Engineer: What is the target, and where does the binder sit?

Analyst: It is an ACT domain-containing protein from the Terrabacteria group, possibly just one domain of it. The site is mostly a face of strands, with adjoining loops and helices. All structures and binding effects here come from computation, not measurement.

Engineer: Here are the sequences.

Target: MNVKQLSVFIENKAGRMSEITEALGAAGVNIRGFSVSDTADYGIVRLIVDDPVKGHAVLSDAGFTVKESEVICLDLPDRPGGLAGVLKIVSDAGVNIEYVYSLISTYVVINVADIDRAVSLLKDQPVVLVSQEEIAGI

Starting minibinder, 88 residues: SPLRPLTAAERRVVELATDKLMNDPGGRDEFRGAARQIVAGALPDPDEVRELVRLAVSAFDFLLVMIRQEGLDAEDVRAALRQFLGRR

A model of the two together, with the target as the first chain:
């Protein structure tokens, strides 16, 4: 039920995001969402794409360091309190939330310290988990 | 854009920084000192060595956070450092 994330390491230098998006576009890989986090000199671009195997290979061939990881993707109601309710379920169980970001549609990525435990908690709740196959099919 | 080949000094700094990040996360000042000892006696350009150490130290804090958040192993860290130095 987990979704693949590509974490792409960058120097904070003009043109790096353009290089990433051009390489993926030329290979026919669609970006479903992303998050950028940086310091003064370095940063990370977190990507959800339709074809993570191909995305990984393309960006590695372009000279970027790419780390694959698994994250939780949810389809949340587009109304006040939707995200807060889910985050509370996870945090009340003592699972640390590392980061959260939005994708296209009503989809949200949550990364947690203990994915297996968070998935187990969420399976018992009225929440909609989104698969990599669903992400690819958009 | 392919990465340029690293010099011998750059490769040594990559390995030292990787070791410190993976085995001694509080050791930024120790990394700077050790890196200078390894490279200072053999390098023809002292200003280049100083800049290499500065860049590696700047990456140190970033990569400490990423080890936790992204679950980096030693190969991930080496690859990131190699990229950062090789695109310079």
């Amino acid at each position: 039920m987990n979704v693949k994330q590509l974490s792409v390491f960058i120097e904070n230098k003009a043109g790096r995001m353009s290089e990433i998006t051009e390489a993926l576009g030329a290979a026919g890989v669609n970006i479903r969402g992303f998050s950028v986090s940086d310091t003064a000199d370095y940063g990370i671009v977190r990507l959800i794409v339709d074809d993570p195997v191909k995305g990984h290979a393309v960006l590695s061939d372009a000279g970027f360091t790419v780390k694959e990881s698994e994250v939780i993707c949810l389809d949340l109601p587009d109304r006040p309190g939707g995200l807060a309710g889910v985050l509370k379920i996870v945090s009340d169980a003592g699972v640390n939330i590392e980061y959260v970001y939005s994708l296209i549609s009503t989809y949200v990525v949550i990364n947690v310290a203990d994915i297996d435990r968070a998935v187990s908690l969420l399976k018992d709740q009225p929440v909609v988990l989104v698969s990599q196959e669903e992400i690819a099919g958009i | 854009s392919p990465l340029r080949p690293l010099t011998a000094a750059e490769r040594r700094v990559v390995e030292l920084a990787t070791d410190k990040l993976m085995n001694d996360p509080g050791g930024r000042d120790e990394f700077r000192g050790a890196a200078r000892q390894i490279v200072a006696g053999a390098l023809p350009d002292p200003d280049e060595v100083r800049e290499l150490v500065r860049l590696a130290v700047s990456a140190f804090d970033f990569l400490l956070v990423m080890i936790r958040q992204e679950g980096l192993d030693a190969e991930d860290v080496r690859a990131a450092l190699r990229q950062f130095l090789g695109r310079r």

How do they meet?

Analyst: The binder lays its third and fourth helices across the target's Phe9, Tyr42 and Ile44. Around this hydrophobic patch lie charged target residues, including Glu11, Asp41, Arg46 and Lys67. Each round mutates the binder and is compared with the parent sequence, the best design so far.

Engineer: The first round is M66R. Met66, in the third helix, packs against the target's Phe9 and Ile44. What happens?

Analyst: The mutation is predicted to boost binding and is carried forward. Arg66 hydrogen-bonds to the target's Ser37, though methionine's packing is lost in this model. The position may lie at the edge of the patch, where a polar side chain is more comfortable.

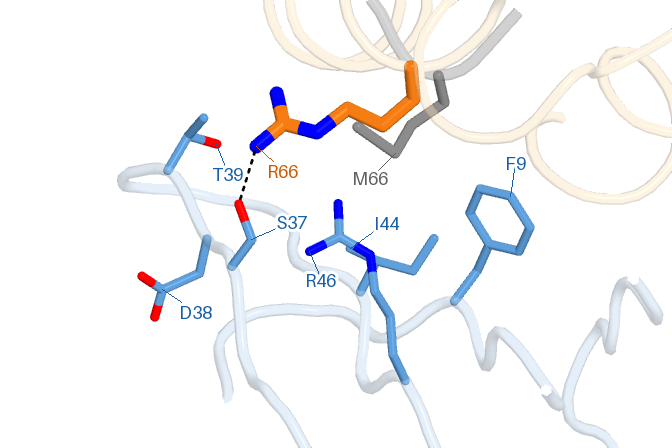
M66R near the target's Phe9, Ser37, Ile44 and Arg46, with the old side chain gray, the new one orange and target residues blue. Dashes in these pictures mark polar contacts in a single prediction; the description keeps to bonds found in a majority of the models.

Engineer: Next come Q69E and A80I together. Gln69's backbone hydrogen-bonds to the target's Asn111, and Ala80, in the fourth helix, rests on its Phe9.

Analyst: The modelled interface improves, and both join the parent sequence. Glu69 keeps the backbone bond and adds a salt bridge to the target's Arg46. Ile80 reaches Thr65 as well as Phe9, and the binder's Arg66 now packs on Phe9 and Ile44. Charge pairing and fuller packing could each help, but their shares cannot be separated.

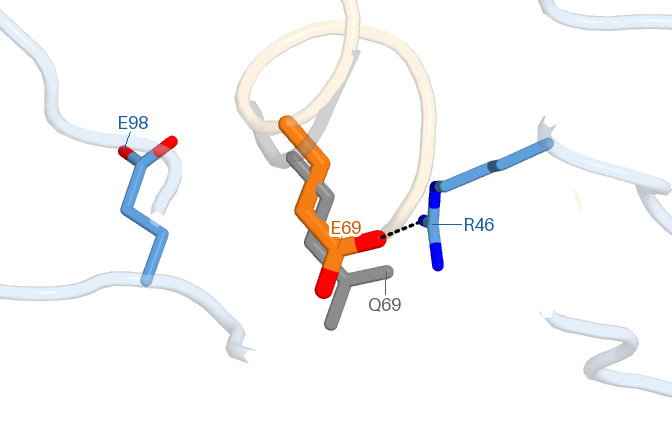
Q69E with the target's Arg46 and Glu98.

Engineer: What about R54V? Arg54, in the third helix, forms a salt bridge with the target's Asp41.

Analyst: That is predicted to be harmful. Val54 makes no lasting contact with the target. Short and uncharged, it cannot pair with the aspartate, which probably explains the loss.

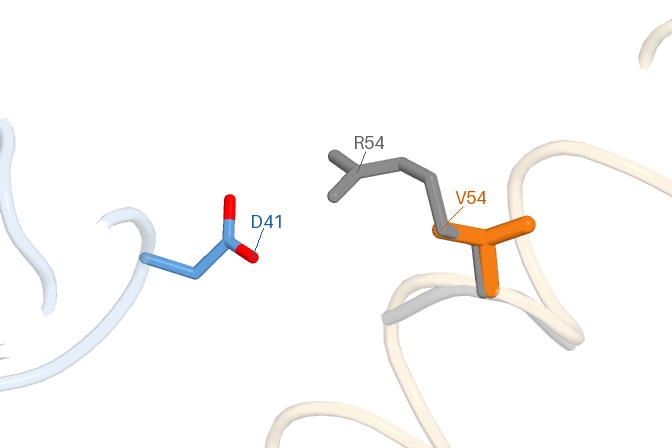
R54V with the target's Asp41.

Engineer: Now E69R with L72F. Glu69 pairs with the target's Arg46, while Leu72, in the loop between the two helices, lies against its Phe9 and Lys67.

Analyst: The modelled interface deteriorates sharply. Arg69 puts a positive charge beside Arg46, and Phe72 packs on Ile44 and Lys67, leaving Phe9. Farther away, the binder's Arg54 and Leu55 lose their hold on the target's Asp41 and Tyr42. Repulsion is a plausible cause, but the bulkier ring may also shift the binder.

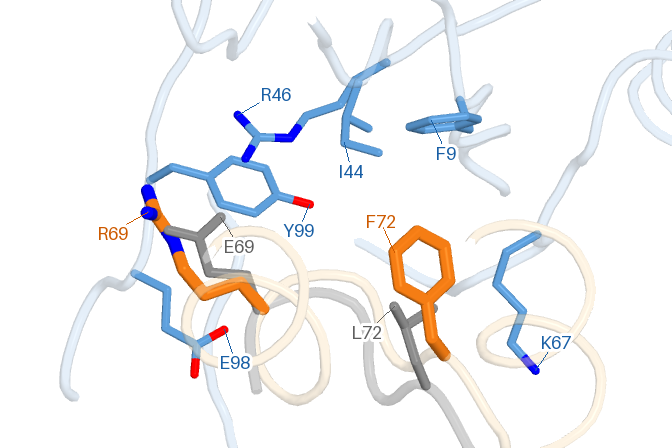
E69R and L72F among the target's Phe9, Ile44, Arg46 and Lys67.

Engineer: How does R66K fare? Arg66 touches the target's Phe9 and Ile44 and bonds to Ser37, with the like-charged Arg46 nearby.

Analyst: It is predicted to be tolerated, with no real change, so the parent sequence stays. Lys66 keeps the packing and the proximity to Arg46 but lacks the Ser37 bond. That bond therefore seems dispensable.

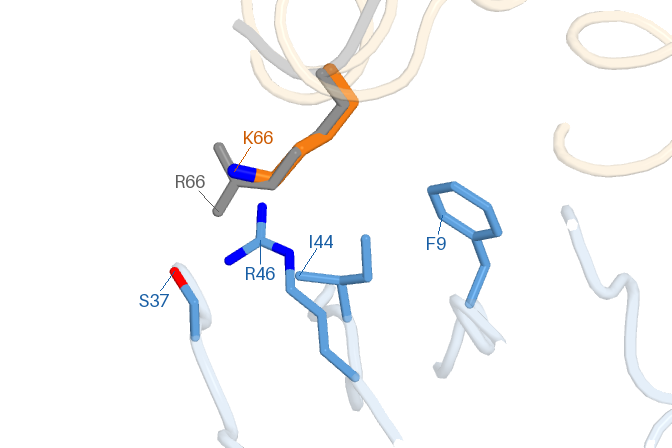
R66K with the target's Phe9, Ser37, Ile44 and Arg46.

Engineer: And R54Q, at the arginine that pairs with the target's Asp41?

Analyst: It is predicted to diminish binding. Gln54 finds no stable partner, and the binder's Leu55 stops packing on Asp41. Glutamine is polar and longer than valine, yet also falls short, suggesting that the positive charge matters.

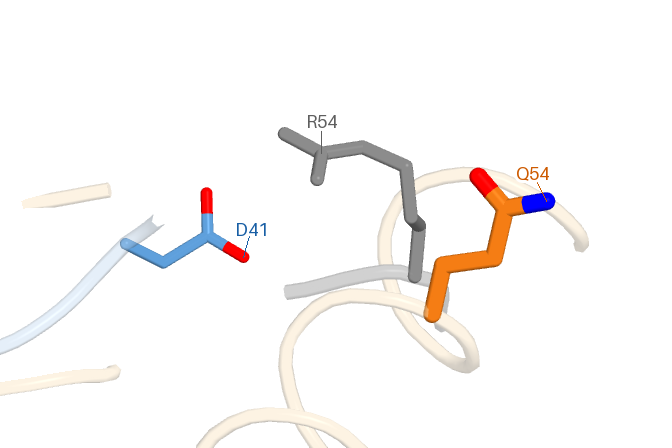
R54Q with the target's Asp41.

Engineer: Then R66T, again replacing the arginine that touches the target's Phe9, Ile44 and Ser37.

Analyst: This one is predicted to be harmless, though no improvement. Thr66 touches only Phe9 and puts no charge near Arg46, so losses and relief may offset each other. Arginine, lysine and threonine perform alike, which fits a preference for polarity more than for any particular contact.

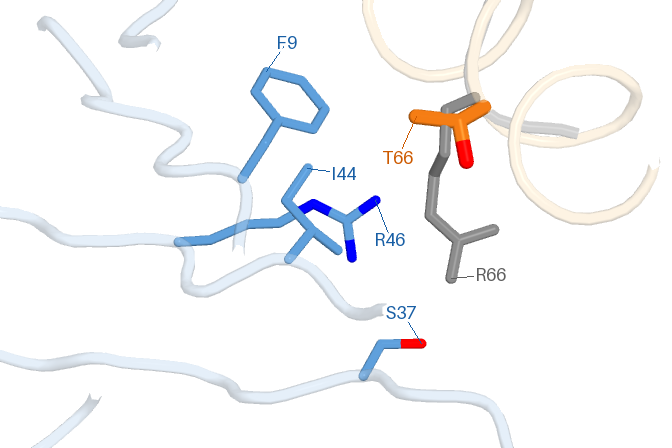
R66T with the target's Phe9, Ser37, Ile44 and Arg46.

Engineer: What does R87D do? Arg87, at the end of the fourth helix, pairs with the target's Glu11, bonds to the Gly63 backbone and lies against the like-charged Arg16.

Analyst: The modelled interface holds level, and Arg87 stays. Asp87 forms a salt bridge with the target's Lys13 but sits against the negative Glu11. This corner carries both charges, so either sign apparently finds a mix of attraction and repulsion.

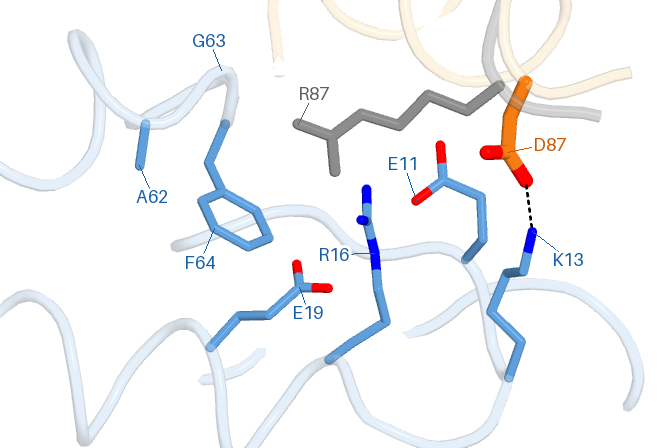
R87D with the target's Glu11, Lys13, Arg16 and Gly63.

Engineer: Next is Q83N. Gln83, in the fourth helix, hydrogen-bonds to the target's Thr65 side chain and to the backbones of Phe9 and Thr65.

Analyst: Predicted binding is about unchanged, and the mutation is not kept. The shorter Asn83 bonds to the Gly63 backbone instead, while the binder's Ala79 loses its bond to Thr65 and Glu70 gains packing on Phe9. The target's exposed backbone seems to offer an amide alternative partners.

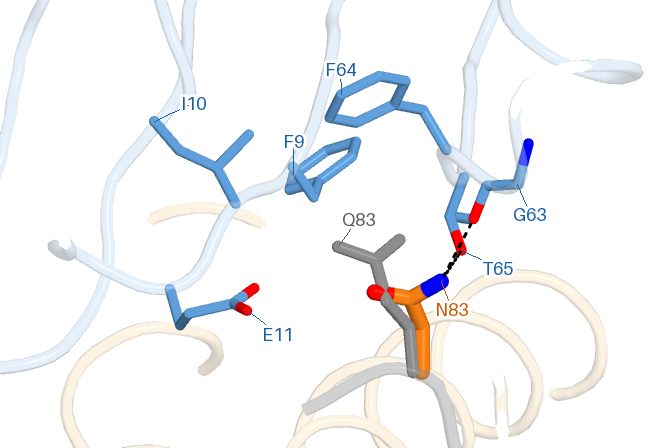
Q83N with the target's Phe9, Gly63 and Thr65.

Engineer: Now A59M with I80Y. Ala59, in the third helix, sits against the target's Tyr42, and Ile80 against its Phe9 and Thr65.

Analyst: The pair is predicted to be severely damaging. The complex cannot be modelled with confidence, so there are no reliable new contacts to describe. Both mutations add bulk where the helices meet the target, making crowding a reasonable guess, but either could be responsible.

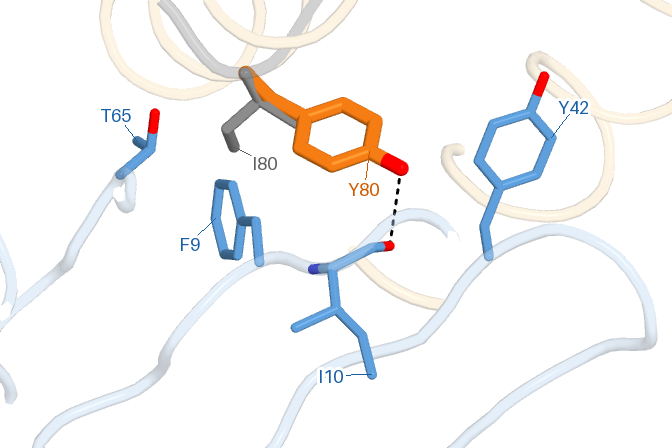
I80Y with the target's Phe9, Ile10, Tyr42 and Thr65.

Engineer: What of S1H? Ser1, at the binder's tip, only grazes the target's Glu19, Ala62 and Gly63.

Analyst: It is predicted to be harmless, without a gain. His1 just brushes Asp61, Ala62 and Gly63. Such a peripheral position probably contributes little with either residue.

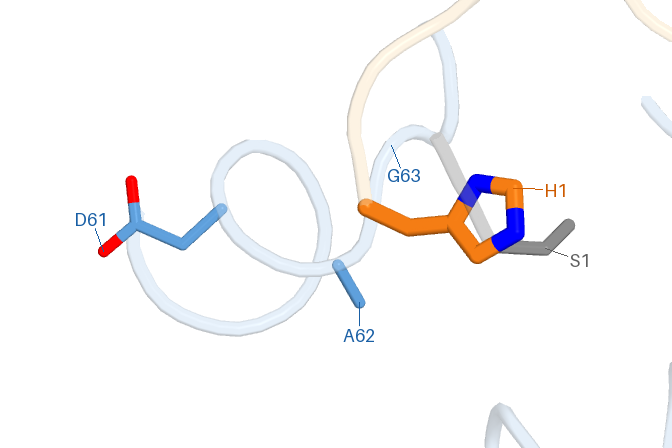
S1H near the target's Asp61, Ala62 and Gly63, with the old binder laid onto the new pose.

Engineer: Then S58N with A59W. Ser58 hydrogen-bonds to the target's Asp41 and nestles against it and Tyr42, which Ala59 also touches.

Analyst: Together they are predicted to impair binding greatly. Asn58 keeps the hydrogen bond but loses the packing, and Trp59 still touches Tyr42. The binder's Leu55 loses its backbone bond to Tyr42, and Arg87 its bond to Gly63. Larger side chains may prop the helix away from the target. Both designs that enlarge Ala59 fare poorly, though each carries another mutation.

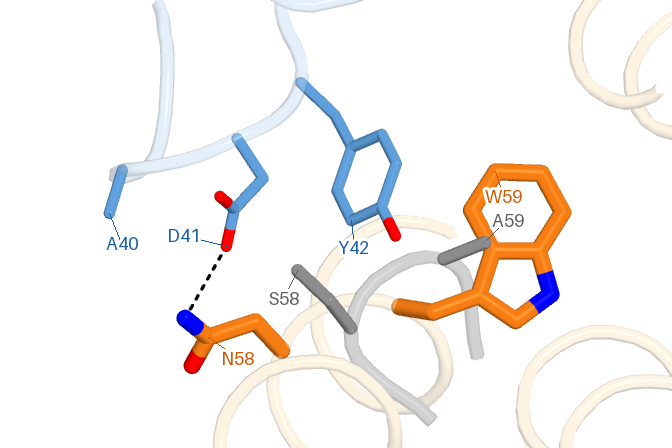
S58N and A59W with the target's Ala40, Asp41 and Tyr42.

Engineer: How about D76T? Asp76, in the fourth helix, packs against the target's Lys67 and forms a salt bridge with it.

Analyst: The mutation is predicted to be tolerated, with no advantage. Thr76 merely skims Thr65, while the binder's Glu70 gains a backbone bond to Lys67 and Gln83 bonds to Glu11. These may compensate, or the salt bridge may simply be worth little.

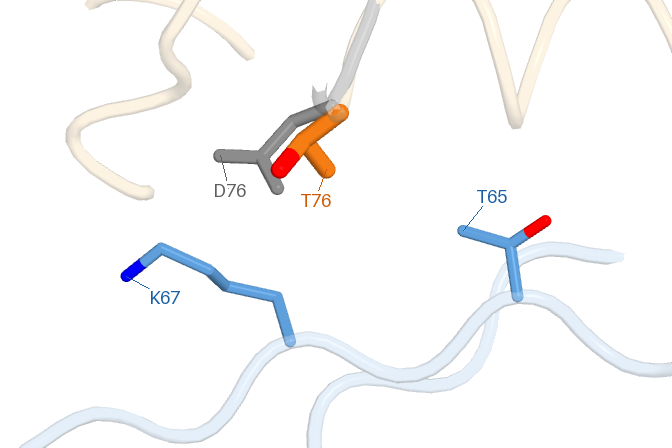
D76T with the target's Thr65 and Lys67.

Engineer: And E51D? Glu51, in the third helix, has no persistent contact with the target.

Analyst: The modelled interface is essentially unchanged. Asp51 makes no such contact either, and shortening a side chain away from the target while keeping its charge would be expected to matter little.

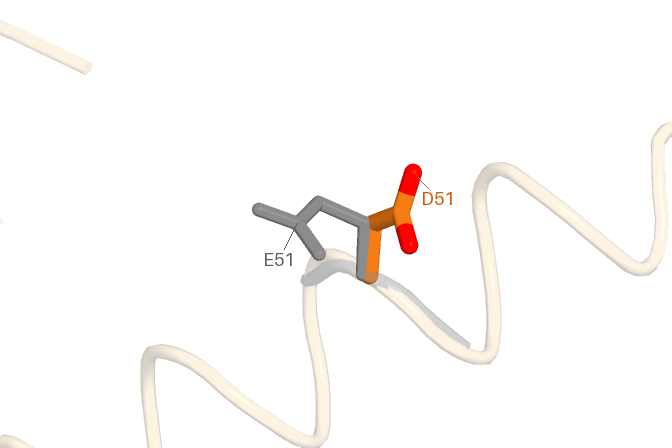
E51D, with no target residue close enough to be drawn.

Engineer: Next are R54E and F62H. Arg54 pairs with the target's Asp41, and Phe62, in the same helix, packs on its Phe9, Tyr42 and Gly43.

Analyst: The combination is predicted to diminish binding. Glu54 has no stable contact. His62 bonds to Thr39 and keeps Tyr42 and Gly43 but loses Phe9, and Leu55's backbone bond to Tyr42 disappears. Given the valine and glutamine results, losing Arg54 could be enough, so histidine's own effect is unclear.

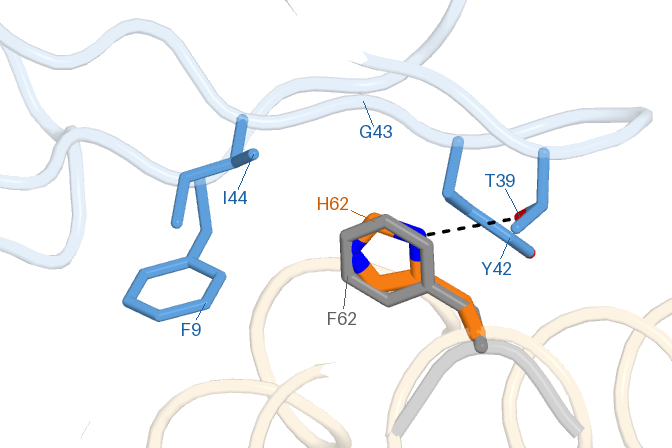
F62H with the target's Phe9, Thr39, Tyr42 and Gly43.

Engineer: What about F84Y? Phe84, in the fourth helix, lies against the target's Phe9, Ile10, Glu11 and Tyr42.

Analyst: It is predicted to be tolerated but no better, so it is not kept. Tyr84 preserves that packing and adds hydrogen bonds to the Ile10 and Gly43 backbones, while the binder's Arg66 loses its Ser37 bond. The new bonds may only repay the cost of taking a hydroxyl out of water.

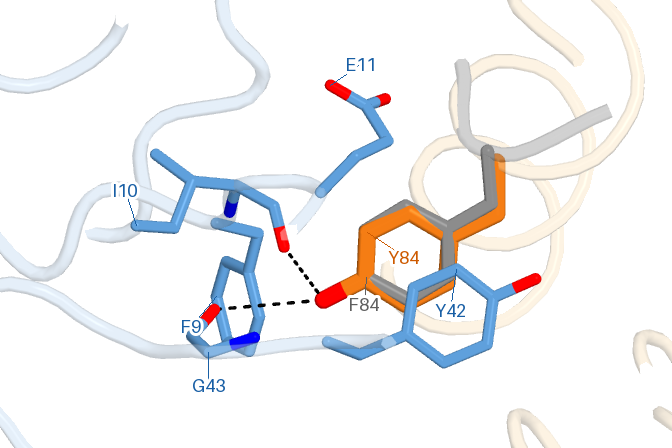
F84Y with the target's Phe9, Ile10, Glu11, Tyr42 and Gly43.

Engineer: Which design comes out best overall?

Analyst: The one from the second round, carrying M66R, Q69E and A80I. It is predicted to bind far better than the starting design, and its interface is modelled with confidence.

Final sequence: SPLRPLTAAERRVVELATDKLMNDPGGRDEFRGAARQIVAGALPDPDEVRELVRLAVSAFDFLLVRIREEGLDAEDVRAILRQFLGRR

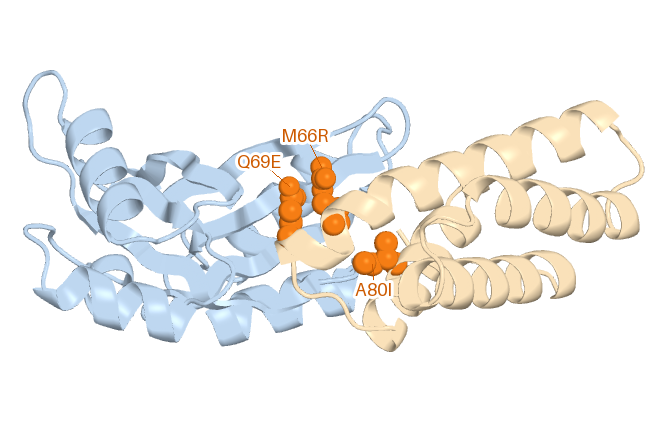
The final complex, with the target pale blue, the binder pale orange and side chains that differ from the start as orange spheres.

Engineer: So what does this target want from a binder?

Analyst: The predictions favor hydrophobic cover over the target's Phe9 and Tyr42, supplied by the binder's Phe62, Leu72, Ile80 and an aromatic ring at 84. Small residues at binder positions 58 and 59 appear to let the helix sit close to Tyr42.

Around that core, they favor Arg54 opposite the target's Asp41, the best-isolated preference, and Glu69 opposite its Arg46. Glu70 also pairs with Arg46 but is never varied. Binder position 66 accepts several polar residues, an amide of either length serves at 83, and positions 1, 51, 76 and 87 tolerate the substitutions tried.

Above all, the predictions argue against removing the positive charge at 54. On the evidence of paired mutations only, they also argue against a positive charge at 69 and extra bulk at 58, 59, 72 or 80.